Reading an antibody interface with a core-binding domain protein

The starting design was an antibody Fv, made of VH and VL chains, directed at a core-binding (CB) domain-containing protein from Peribacillus simplex. All structures and binding effects described here were predicted by computer, not measured in a laboratory.

Target: MFIKDLLKEFTFDLQIKNYSKRTIETYNYNVGQLINFLETHHDISDVEDVSSLHIKKFIQYQKEIGNKPNYINTIIKSLRAFYSYLVNEEYVSLNALAKIKLLKEDKIVIKTFTDKIASMWQSTLNRRFFMLIKSAGIRPVNFLSLVQG

Starting design: VH: DVQLQESGPSLVKPSQTLSLTCSVTGDSVILSRSSWIRKFPGNRLEYMGYVSYEGRTYYNPSLKSRISITRDTSKNQYYLDLNSVTTEDTATYYCANKGLKYWGQGTLVTVSA VL: DIVLTQSPATLSVTPGNSVSLSCRASQSIRKSLHWYQQKSHESPRLLIKYASRLASGIPSRFSGSGSGTDFTLSINSVETEDFGMYFCQQRYKGPATFGGGTKLEIK

This is the structural model for those sequences.
């Protein structure tokens, strides 16, 4: 089974279950990152060829390009939801995410300077810009600090 | 780049075991489904079976208990053993991986007395 | 087993013309149909995966279409290096199976 087609089926299933448009877009984007990694780094397009070792390699790749544990964990949670769907629909016999644990997250020490930036960040930046920063592994507070100098 | 190469005898006597090795470079046998395919005289292709990245095997029912596919992860190699061969097993044998994107050169194995 | 029937068995074409090769499955295989080229004394080369997805490094004159039971490989403006055998393969159910092949030869 072609993984991209299964992602389309999964997102349609989420629509039937009344998930929000934003949630569906987040799942589609995050699972899409795995699919792109599998195709470009491992020449894999068939769901039956994906192993837990490939998932571990994907997580390693996310760290190597600079993504932080908090962001990577959002991707892992999306992958868990997708693989739960695949197992329930019997597209796979083994859940490639079953032994994948969330990464230990950094505790964010918010400086008084950054409290105002974090609040401004949520109120002034659009969703697309925010998603771009997350995909690059830049935390919102780190990005604002970088932009302001 | 991924490269596969078959090695083994080119001539096997009837009733013996045909044993082939696939050597893999540029990829790992623990990251790929490792397959064997053969091409008979007359251009008929047969998928023989695989060993998965986890070490599970699948064998074409037409070969039943005659076939064994194994691997050595430390050497990054996988193997075909086909028992009790007859002249009908004369074919070019290929190893392949990554959804049959990468193939070895193939090795002709002739079964004759 | 799922039987794949390729037609025609042999197709003669003048370079520069376009051709279509057929593969018919004995039961629906959705889009789990792959195409390979094999020239004399070479290994098979993956051309098309999942009925219509061009494999990396394959010229755009190759294309694939179909779903269910009827599949087509098209070669637009055949070049001299395109002559050889073409095989379809399914990986939908049971043992993976190949078609009997179509020989593309110079007219």
């Amino acid at each position: 089974m072609f993984i991209k087609d299964l992602l389309k089926e999964f997102t349609f299933d989420l629509q039937i279950k009344n998930y929000s448009k934003r949630t569906i877009e987040t799942y589609n984007y995050n699972v899409g990152q795995l699919i792109n990694f599998l195709e470009t780094h491992h020449d894999i397009s068939d769901v039956e060829d994906v192993s837990s070792l490939h998932i571990k390699k994907f997580i390693q790749y996310q760290k190597e390009i600079g993504n932080k544990p908090n962001y990577i964990n959002t991707i892992i949670k999306s992958l868990r939801a997708f693989y739960s769907y695949l197992v329930n629909e019997e597209y796979v016999s083994l859940n490639a995410l079953a032994k994948i644990k969330l990464l230990k997250e950094d505790k964010i020490v918010i400086k008084t300077f950054t409290d105002k930036i974090a609040s401004m960040w949520q109120s002034t930046l659009n969703r697309r810009f925010f998603m771009l920063i997350k995909s690059a592994g830049i935390r919102p507070v780190n990005f604002l600090s970088l932009v302001q100098g | 780049d991924v490269q596969l190469q078959e090695s083994g005898p080119s001539l096997v006597k009837p009733s013996q075991t045909l044993s082939l090795t696939c050597s893999v470079t540029g990829d790992s046998v623990i990251l790929s489904r490792s397959s064997w395919i053969r091409k008979f005289p007359g251009n008929r292709l047969e998928y023989m079976g695989y060993v998965s990245y986890e070490g599970r095997t699948y064998y074409n029912p037409s070969l039943k208990s005659r076939i064994s596919i194994t691997r050595d992860t430390s050497k990054n190699q996988y193997y075909l053993d086909l028992n009790s061969v007859t002249t009908e097993d004369t074919a070019t044998y290929y190893c392949a991986n990554k959804g049959l994107k990468y193939w070895g050169q193939g090795t002709l194995v002739t079964v004759s007395a | 087993d799922i039987v794949l029937t390729q037609s025609p068995a042999t197709l003669s074409v003048t370079p520069g013309n376009s051709v279509s090769l057929s593969c018919r499955a004995s039961q629906s295989i959705r889009k789990s149909l792959h195409w390979y080229q094999q020239k004399s004394h070479e290994s098979p080369r993956l051309l098309i995966k999942y009925a219509s997805r061009l494999a990396s490094g394959i010229p755009s004159r190759f294309s694939g279409s179909g779903s269910g039971t009827d599949f087509t490989l098209s070669i637009n403006s055949v070049e001299t290096e395109d002559f050889g055998m073409y095989f379809c393969q399914q990986r939908y159910k049971g043992p993976a199976t190949f078609g009997g092949g179509t020989k593309l030869e110079i007219k």

Antibody residues are marked VH or VL and numbered sequentially along each chain; all other residues belong to the target.

VH CDR-H1 rested against helical L53 and H54, while VH R33 formed salt bridges with E48 and D49. VH Y53 lay over V50 and S51, and CDR-H3 met H42 and D43. On the other side, VL Y50 covered M1, F2 and D46, VL K49 hydrogen-bonded to S45, and VL R30 paired with E9.

Mutant 1. VH S52R, in CDR-H2, was expected to enhance affinity greatly over the starting design. Serine had made no lasting contact, whereas arginine hydrogen-bonded to the E48 backbone. VL R30 also gained a hydrogen bond to Y91 and VL Y92 settled against M1, while VH Y53 let go of V50. Longer reach may have helped, but the new bond was only part of the change. This became the best design so far.

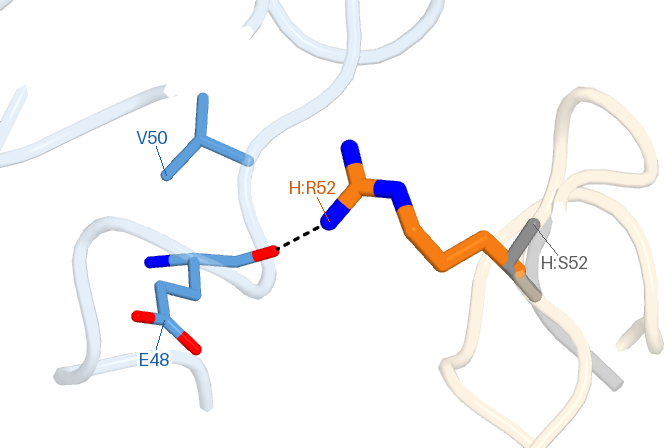
VH S52R near E48 and V50, with the old side chain gray, the new one orange and target residues blue. Dashes in these pictures mark polar contacts in a single prediction; the text counts only contacts that most of the models share.

Mutant 2. With VL S32R, in CDR-L1, expected affinity fell sharply against the best design so far. Serine had only grazed M1, and the mutant could not be placed reliably on the target. Arginine may have been too bulky here, though no contacts were available to confirm that. Serine stayed.

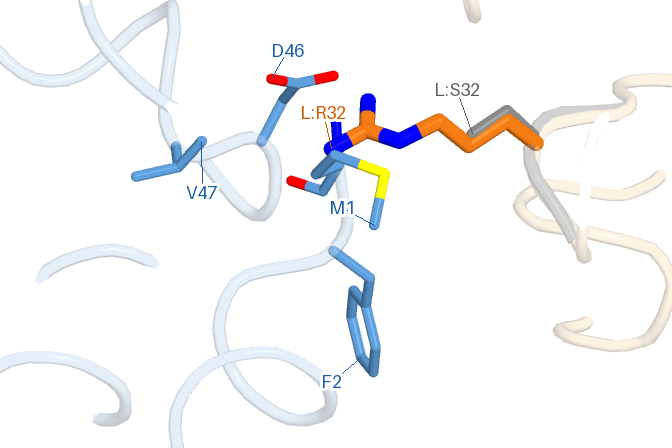
VL S32R laid onto the earlier pose, near M1, F2, D46 and V47.

Mutant 3. VL R30D, also in CDR-L1, was expected to reduce affinity greatly. Arginine had touched M1, paired with E9 and hydrogen-bonded to Y91; with aspartate, no dependable binding position emerged. A short, negative side chain facing E9 would plausibly replace attraction with repulsion. Arginine was retained.

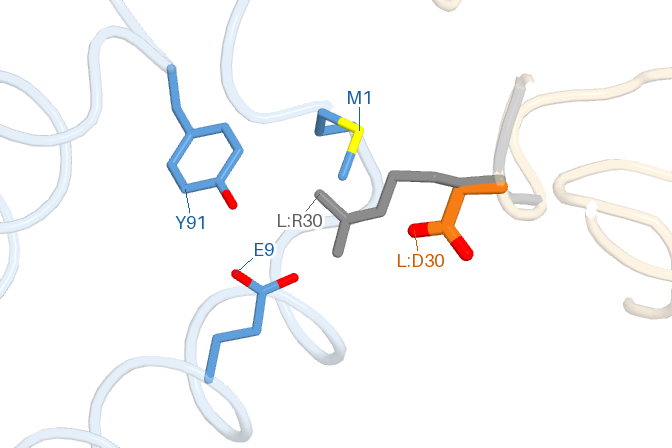
VL R30D laid onto the earlier pose, near M1, E9 and Y91.

Mutant 4. Together, VH Y53A and VL K31R were expected to enhance affinity substantially. In CDR-H2, tyrosine had leaned on S51, while alanine just brushed S51 and H54. In CDR-L1, lysine had scarcely met D5, but arginine formed a salt bridge with it. VH L31 and VH R33 added packing against H42 and D49, respectively. Either charge pairing or reduced bulk could have contributed, and both mutations entered the best design so far.

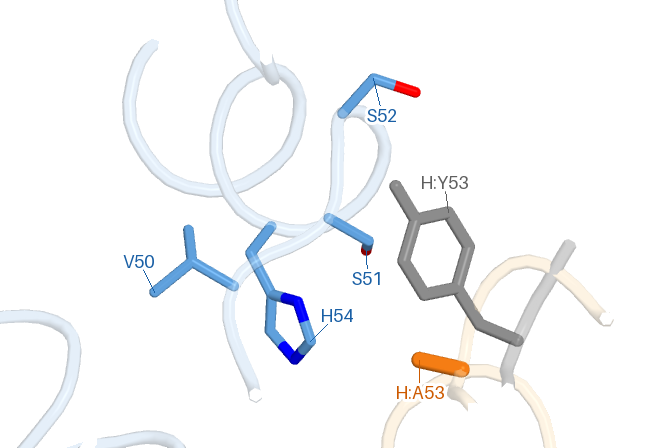
VH Y53A beside V50, S51, S52 and H54.

Mutant 5. The pair VH R56Y and VL R53I was expected to enhance affinity. In CDR-H2, tyrosine kept arginine's contact with L94. In CDR-L2, isoleucine stayed against F2, giving up a salt bridge with E39 but removing a positive charge near K4. Uncharged side chains may suit these hydrophobic partners, though their effects were not separated. New hydrogen bonds joined VH R33 to the E48 backbone and VH R52 to S93. Both mutations were carried forward.

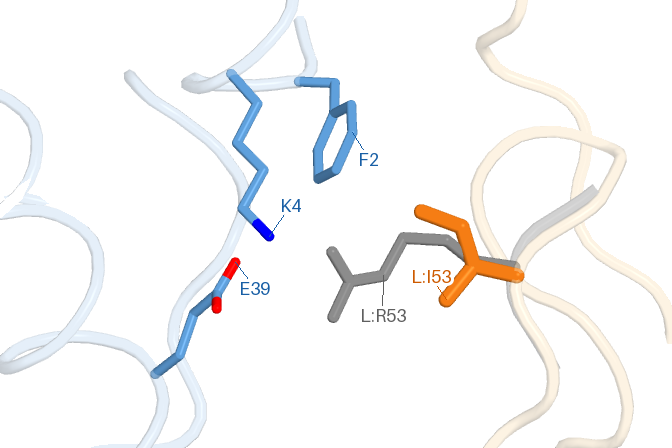
VL R53I beside F2, K4 and E39.

Mutant 6. VH R52Y with VL R31Y brought a large drop in expected affinity. The arginines' salt bridges to E48 and D5 disappeared. VH Y52 instead met D49 and S51, and VL Y31 met M1, F2 and D5, both making hydrogen bonds. However, the antibody shifted, and VH L31 lost H42 and H54. The new contacts apparently did not compensate, and neither tyrosine was kept.

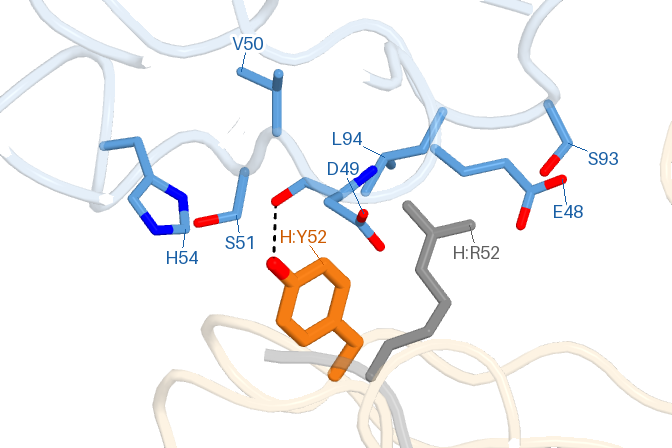
VH R52Y among E48, D49, S51, S93 and L94.

Mutant 7. Combining VH K101N and VL R31K was expected to reduce affinity. In CDR-H3, asparagine only skimmed D43, where lysine had formed a salt bridge. VL K31 made no stable contact, leaving D5 without its arginine partner. Either lost bridge could explain the decline, and both mutations were dropped.

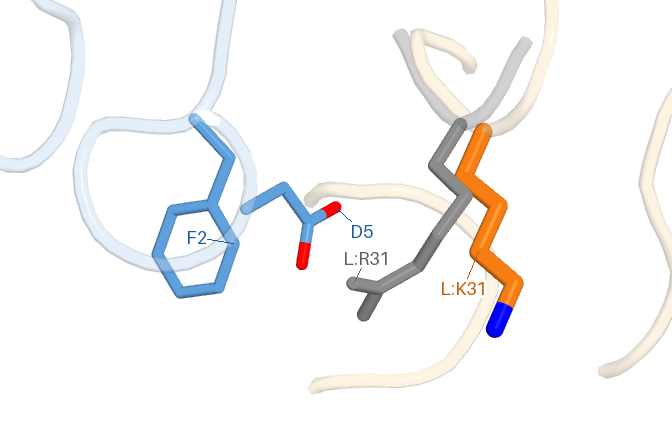
VL R31K near F2 and D5.

Mutant 8. Expected affinity declined steeply with VL Y50N and VL Y92S. In CDR-L2, tyrosine had spanned F2, S45 and D46 and hydrogen-bonded to D46; asparagine retained only F2. In CDR-L3, serine lost tyrosine's contact with M1. Small polar side chains probably covered this surface poorly, although the cost could not be divided between them. Both tyrosines stayed.

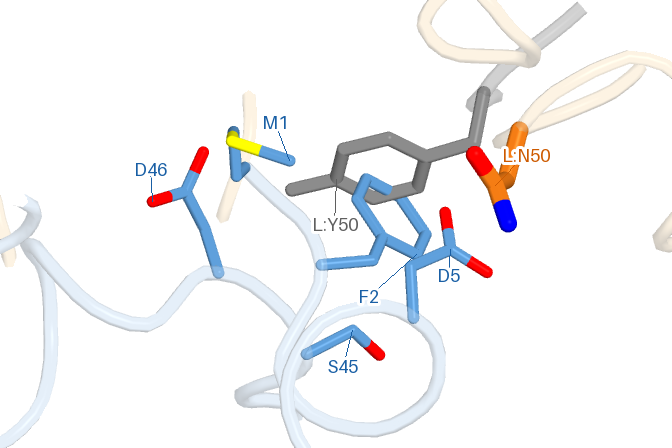
VL Y50N near M1, F2, D5, S45 and D46.

Mutant 9. VH K98R plus VL R30K was expected to reduce affinity. In CDR-H3, arginine gained a salt bridge with D43 but lost lysine's packing and backbone hydrogen bond at H42. VL K30 lost the E9 bridge and hardly reached M1. Both swaps preserved charge, suggesting that side-chain shape mattered too. Neither was adopted.

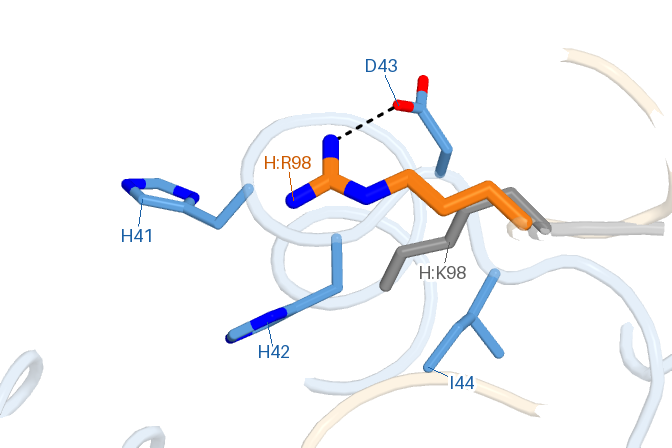
VH K98R beside H41, H42, D43 and I44.

Mutant 10. VH R52N was expected to leave affinity about unchanged. Arginine had bonded to E48 and S93, while asparagine held no persistent contact. VH R33 picked up a salt bridge with E48, perhaps compensating. Arginine thus appeared replaceable in this setting, despite its earlier benefit, but it remained in the best design so far.

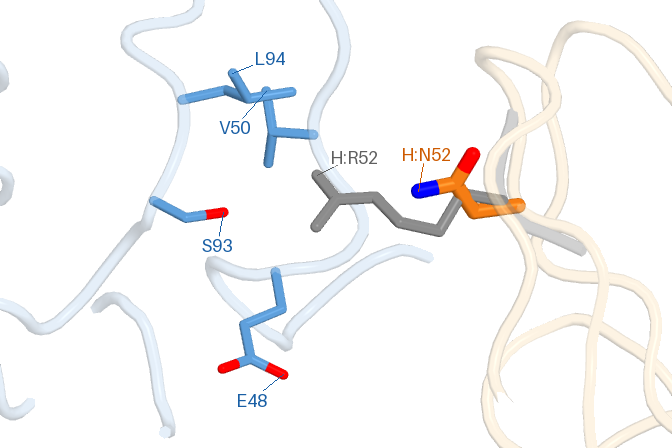
VH R52N near E48, V50, S93 and L94.

Mutant 11. A large reduction in affinity was expected from VH L31S with VH Y56L. In CDR-H1, leucine had nestled against H42, L53, H54 and K57; serine kept only the backbone hydrogen bond to H54. VH L56 still contacted L94, so lost packing at VH 31 seemed the likelier cause. New salt bridges to D43 and D46 elsewhere did not rescue the pair, which was discarded.

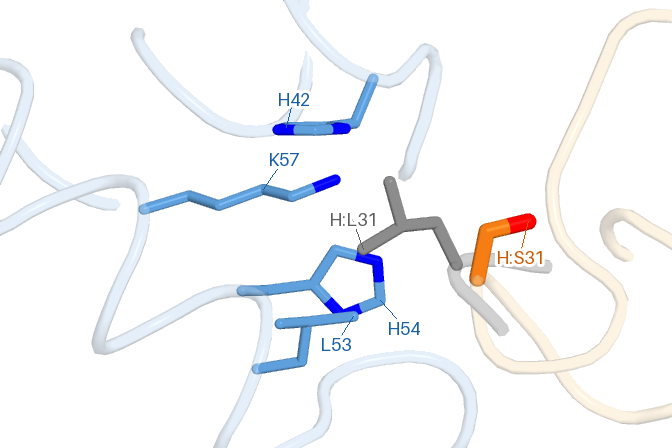
VH L31S facing H42, L53, H54 and K57.

Mutant 12. On its own, VL Y50E was expected to reduce affinity markedly. Glutamate still touched F2 but lost S45 and D46 and brought negative charge close to D5. The VL R31 bridge to D5 and the VL K49 bond to S45 also vanished. Lost ring coverage and repulsion probably both contributed, and tyrosine was kept.

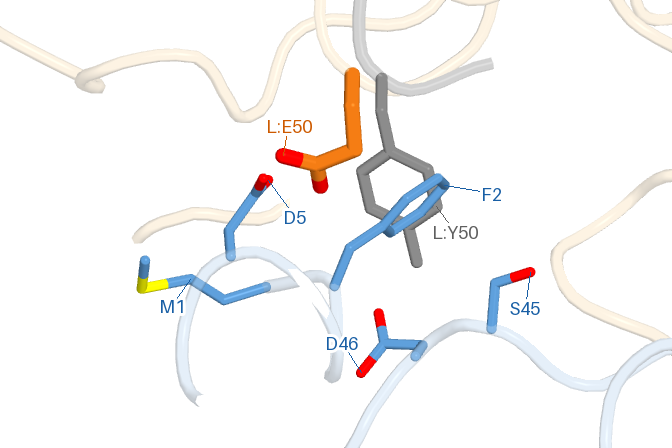
VL Y50E near M1, F2, D5, S45 and D46.

Mutant 13. VH R52I and VH K98R together lowered expected affinity considerably. Isoleucine gave up E48 and S93 and merely brushed S51 and L94. VH R98 lost lysine's bond to the H42 backbone, making only faint contact with H42, D43 and D49. Since VH 52 had tolerated asparagine, suspicion fell partly on VH 98, though isoleucine could carry its own cost. Both were rejected.

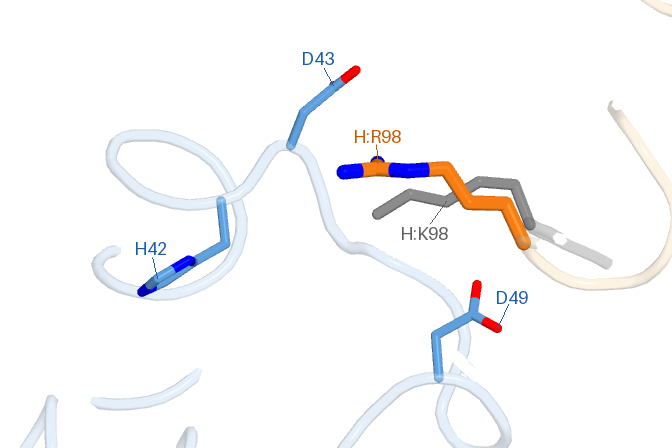
VH K98R near H42, D43 and D49, with the old binder laid onto the new pose.

Mutant 14. For VH L31K with VH K101Y, expected affinity was far lower. Leucine had contacted H42, L53, H54 and K57, and lysine had paired with D43, but the mutant's placement was too uncertain to interpret. A positive charge near K57 or removal of the D43 bridge might have been responsible. Neither mutation was retained.

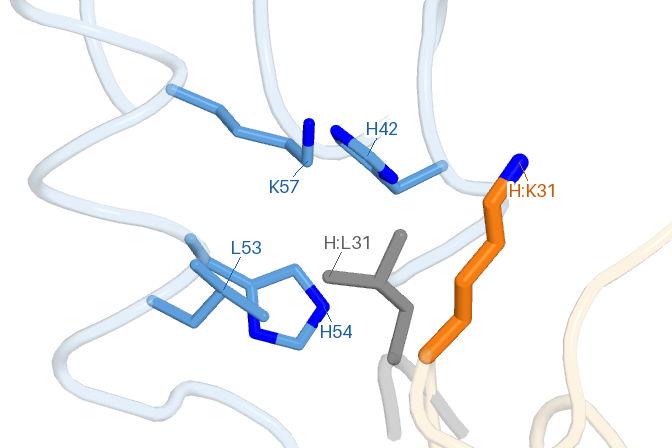
VH L31K laid onto the earlier pose, near H42, L53, H54 and K57.

Mutant 15. The single mutation VH K98D was expected to reduce affinity severely. Aspartate abandoned lysine's partners, H42 and D43, and lay against the similarly charged D49. VH L31 lost H42, L53 and its bond to H54, while VH I30 gained H54 and K57. Charge reversal in this acidic region probably unsettled the interface. Lysine stayed.

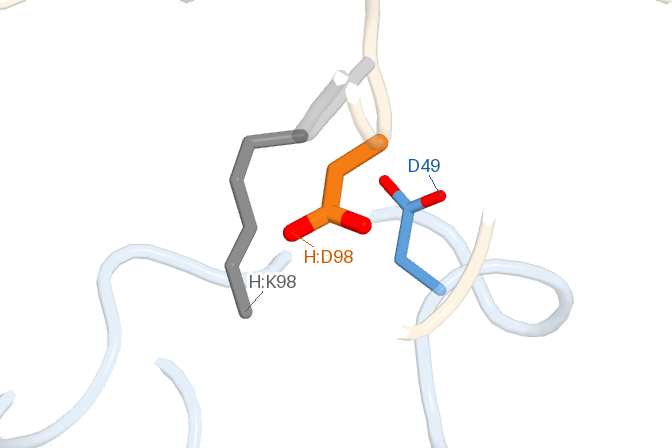
VH K98D near D49, with the old binder laid onto the new pose.

Mutant 16. VH I30W with VL Y92F was expected to reduce affinity greatly. In CDR-H1, isoleucine had rested on L53, which tryptophan scarcely touched. Phenylalanine preserved tyrosine's contact with M1. VH K98 also lost its packing against D43. A poor fit of tryptophan was plausible, but these modest contact changes did not fully explain the drop. Neither mutation was kept.

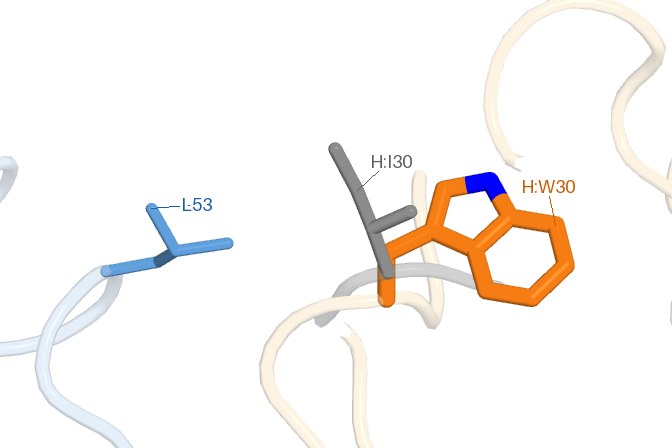
VH I30W beside L53.

The best design overall was mutant 5, carrying VH S52R, VH Y53A, VH R56Y, VL K31R and VL R53I. Its interface was modelled with confidence, and its expected affinity was far above that of the starting design.

Final design: VH: DVQLQESGPSLVKPSQTLSLTCSVTGDSVILSRSSWIRKFPGNRLEYMGYVRAEGYTYYNPSLKSRISITRDTSKNQYYLDLNSVTTEDTATYYCANKGLKYWGQGTLVTVSA VL: DIVLTQSPATLSVTPGNSVSLSCRASQSIRRSLHWYQQKSHESPRLLIKYASILASGIPSRFSGSGSGTDFTLSINSVETEDFGMYFCQQRYKGPATFGGGTKLEIK

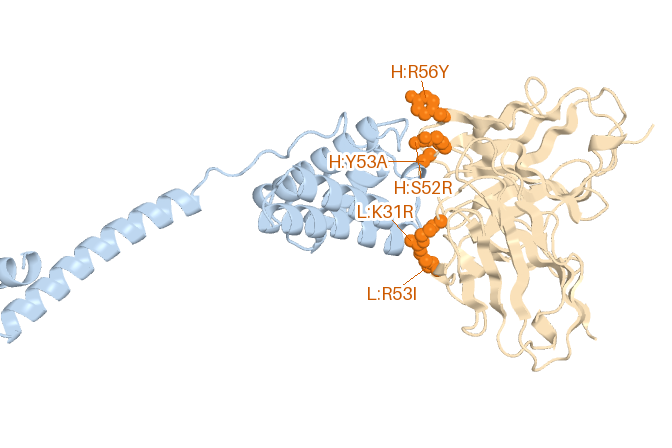
The final complex, with the target pale blue, the binder pale orange and side chains differing from the start as orange spheres.

The predictions favored positive side chains facing the target's acidic residues: VL R30 at E9, VL R31 at D5, VH R33 at D49 and VH K101 at D43, with VH K98 reaching the H42 backbone. VH R52 served E48, although asparagine was tolerated there. They also favored aliphatic VH I30 and VH L31 against the L53 region, and aromatic VL Y50 across F2, S45 and D46. VL Y92 at M1, VL I53 at F2, VH Y56 at L94 and a small VH A53 completed the preferred surface, though these were tested only in pairs.

The clearest things to avoid, according to the predictions, were acidic residues at VL 30, VL 50 or VH 98, and arginine at VL 32. Paired mutations also argued against replacing VH L31 with a polar residue, or assuming that lysine and arginine were interchangeable.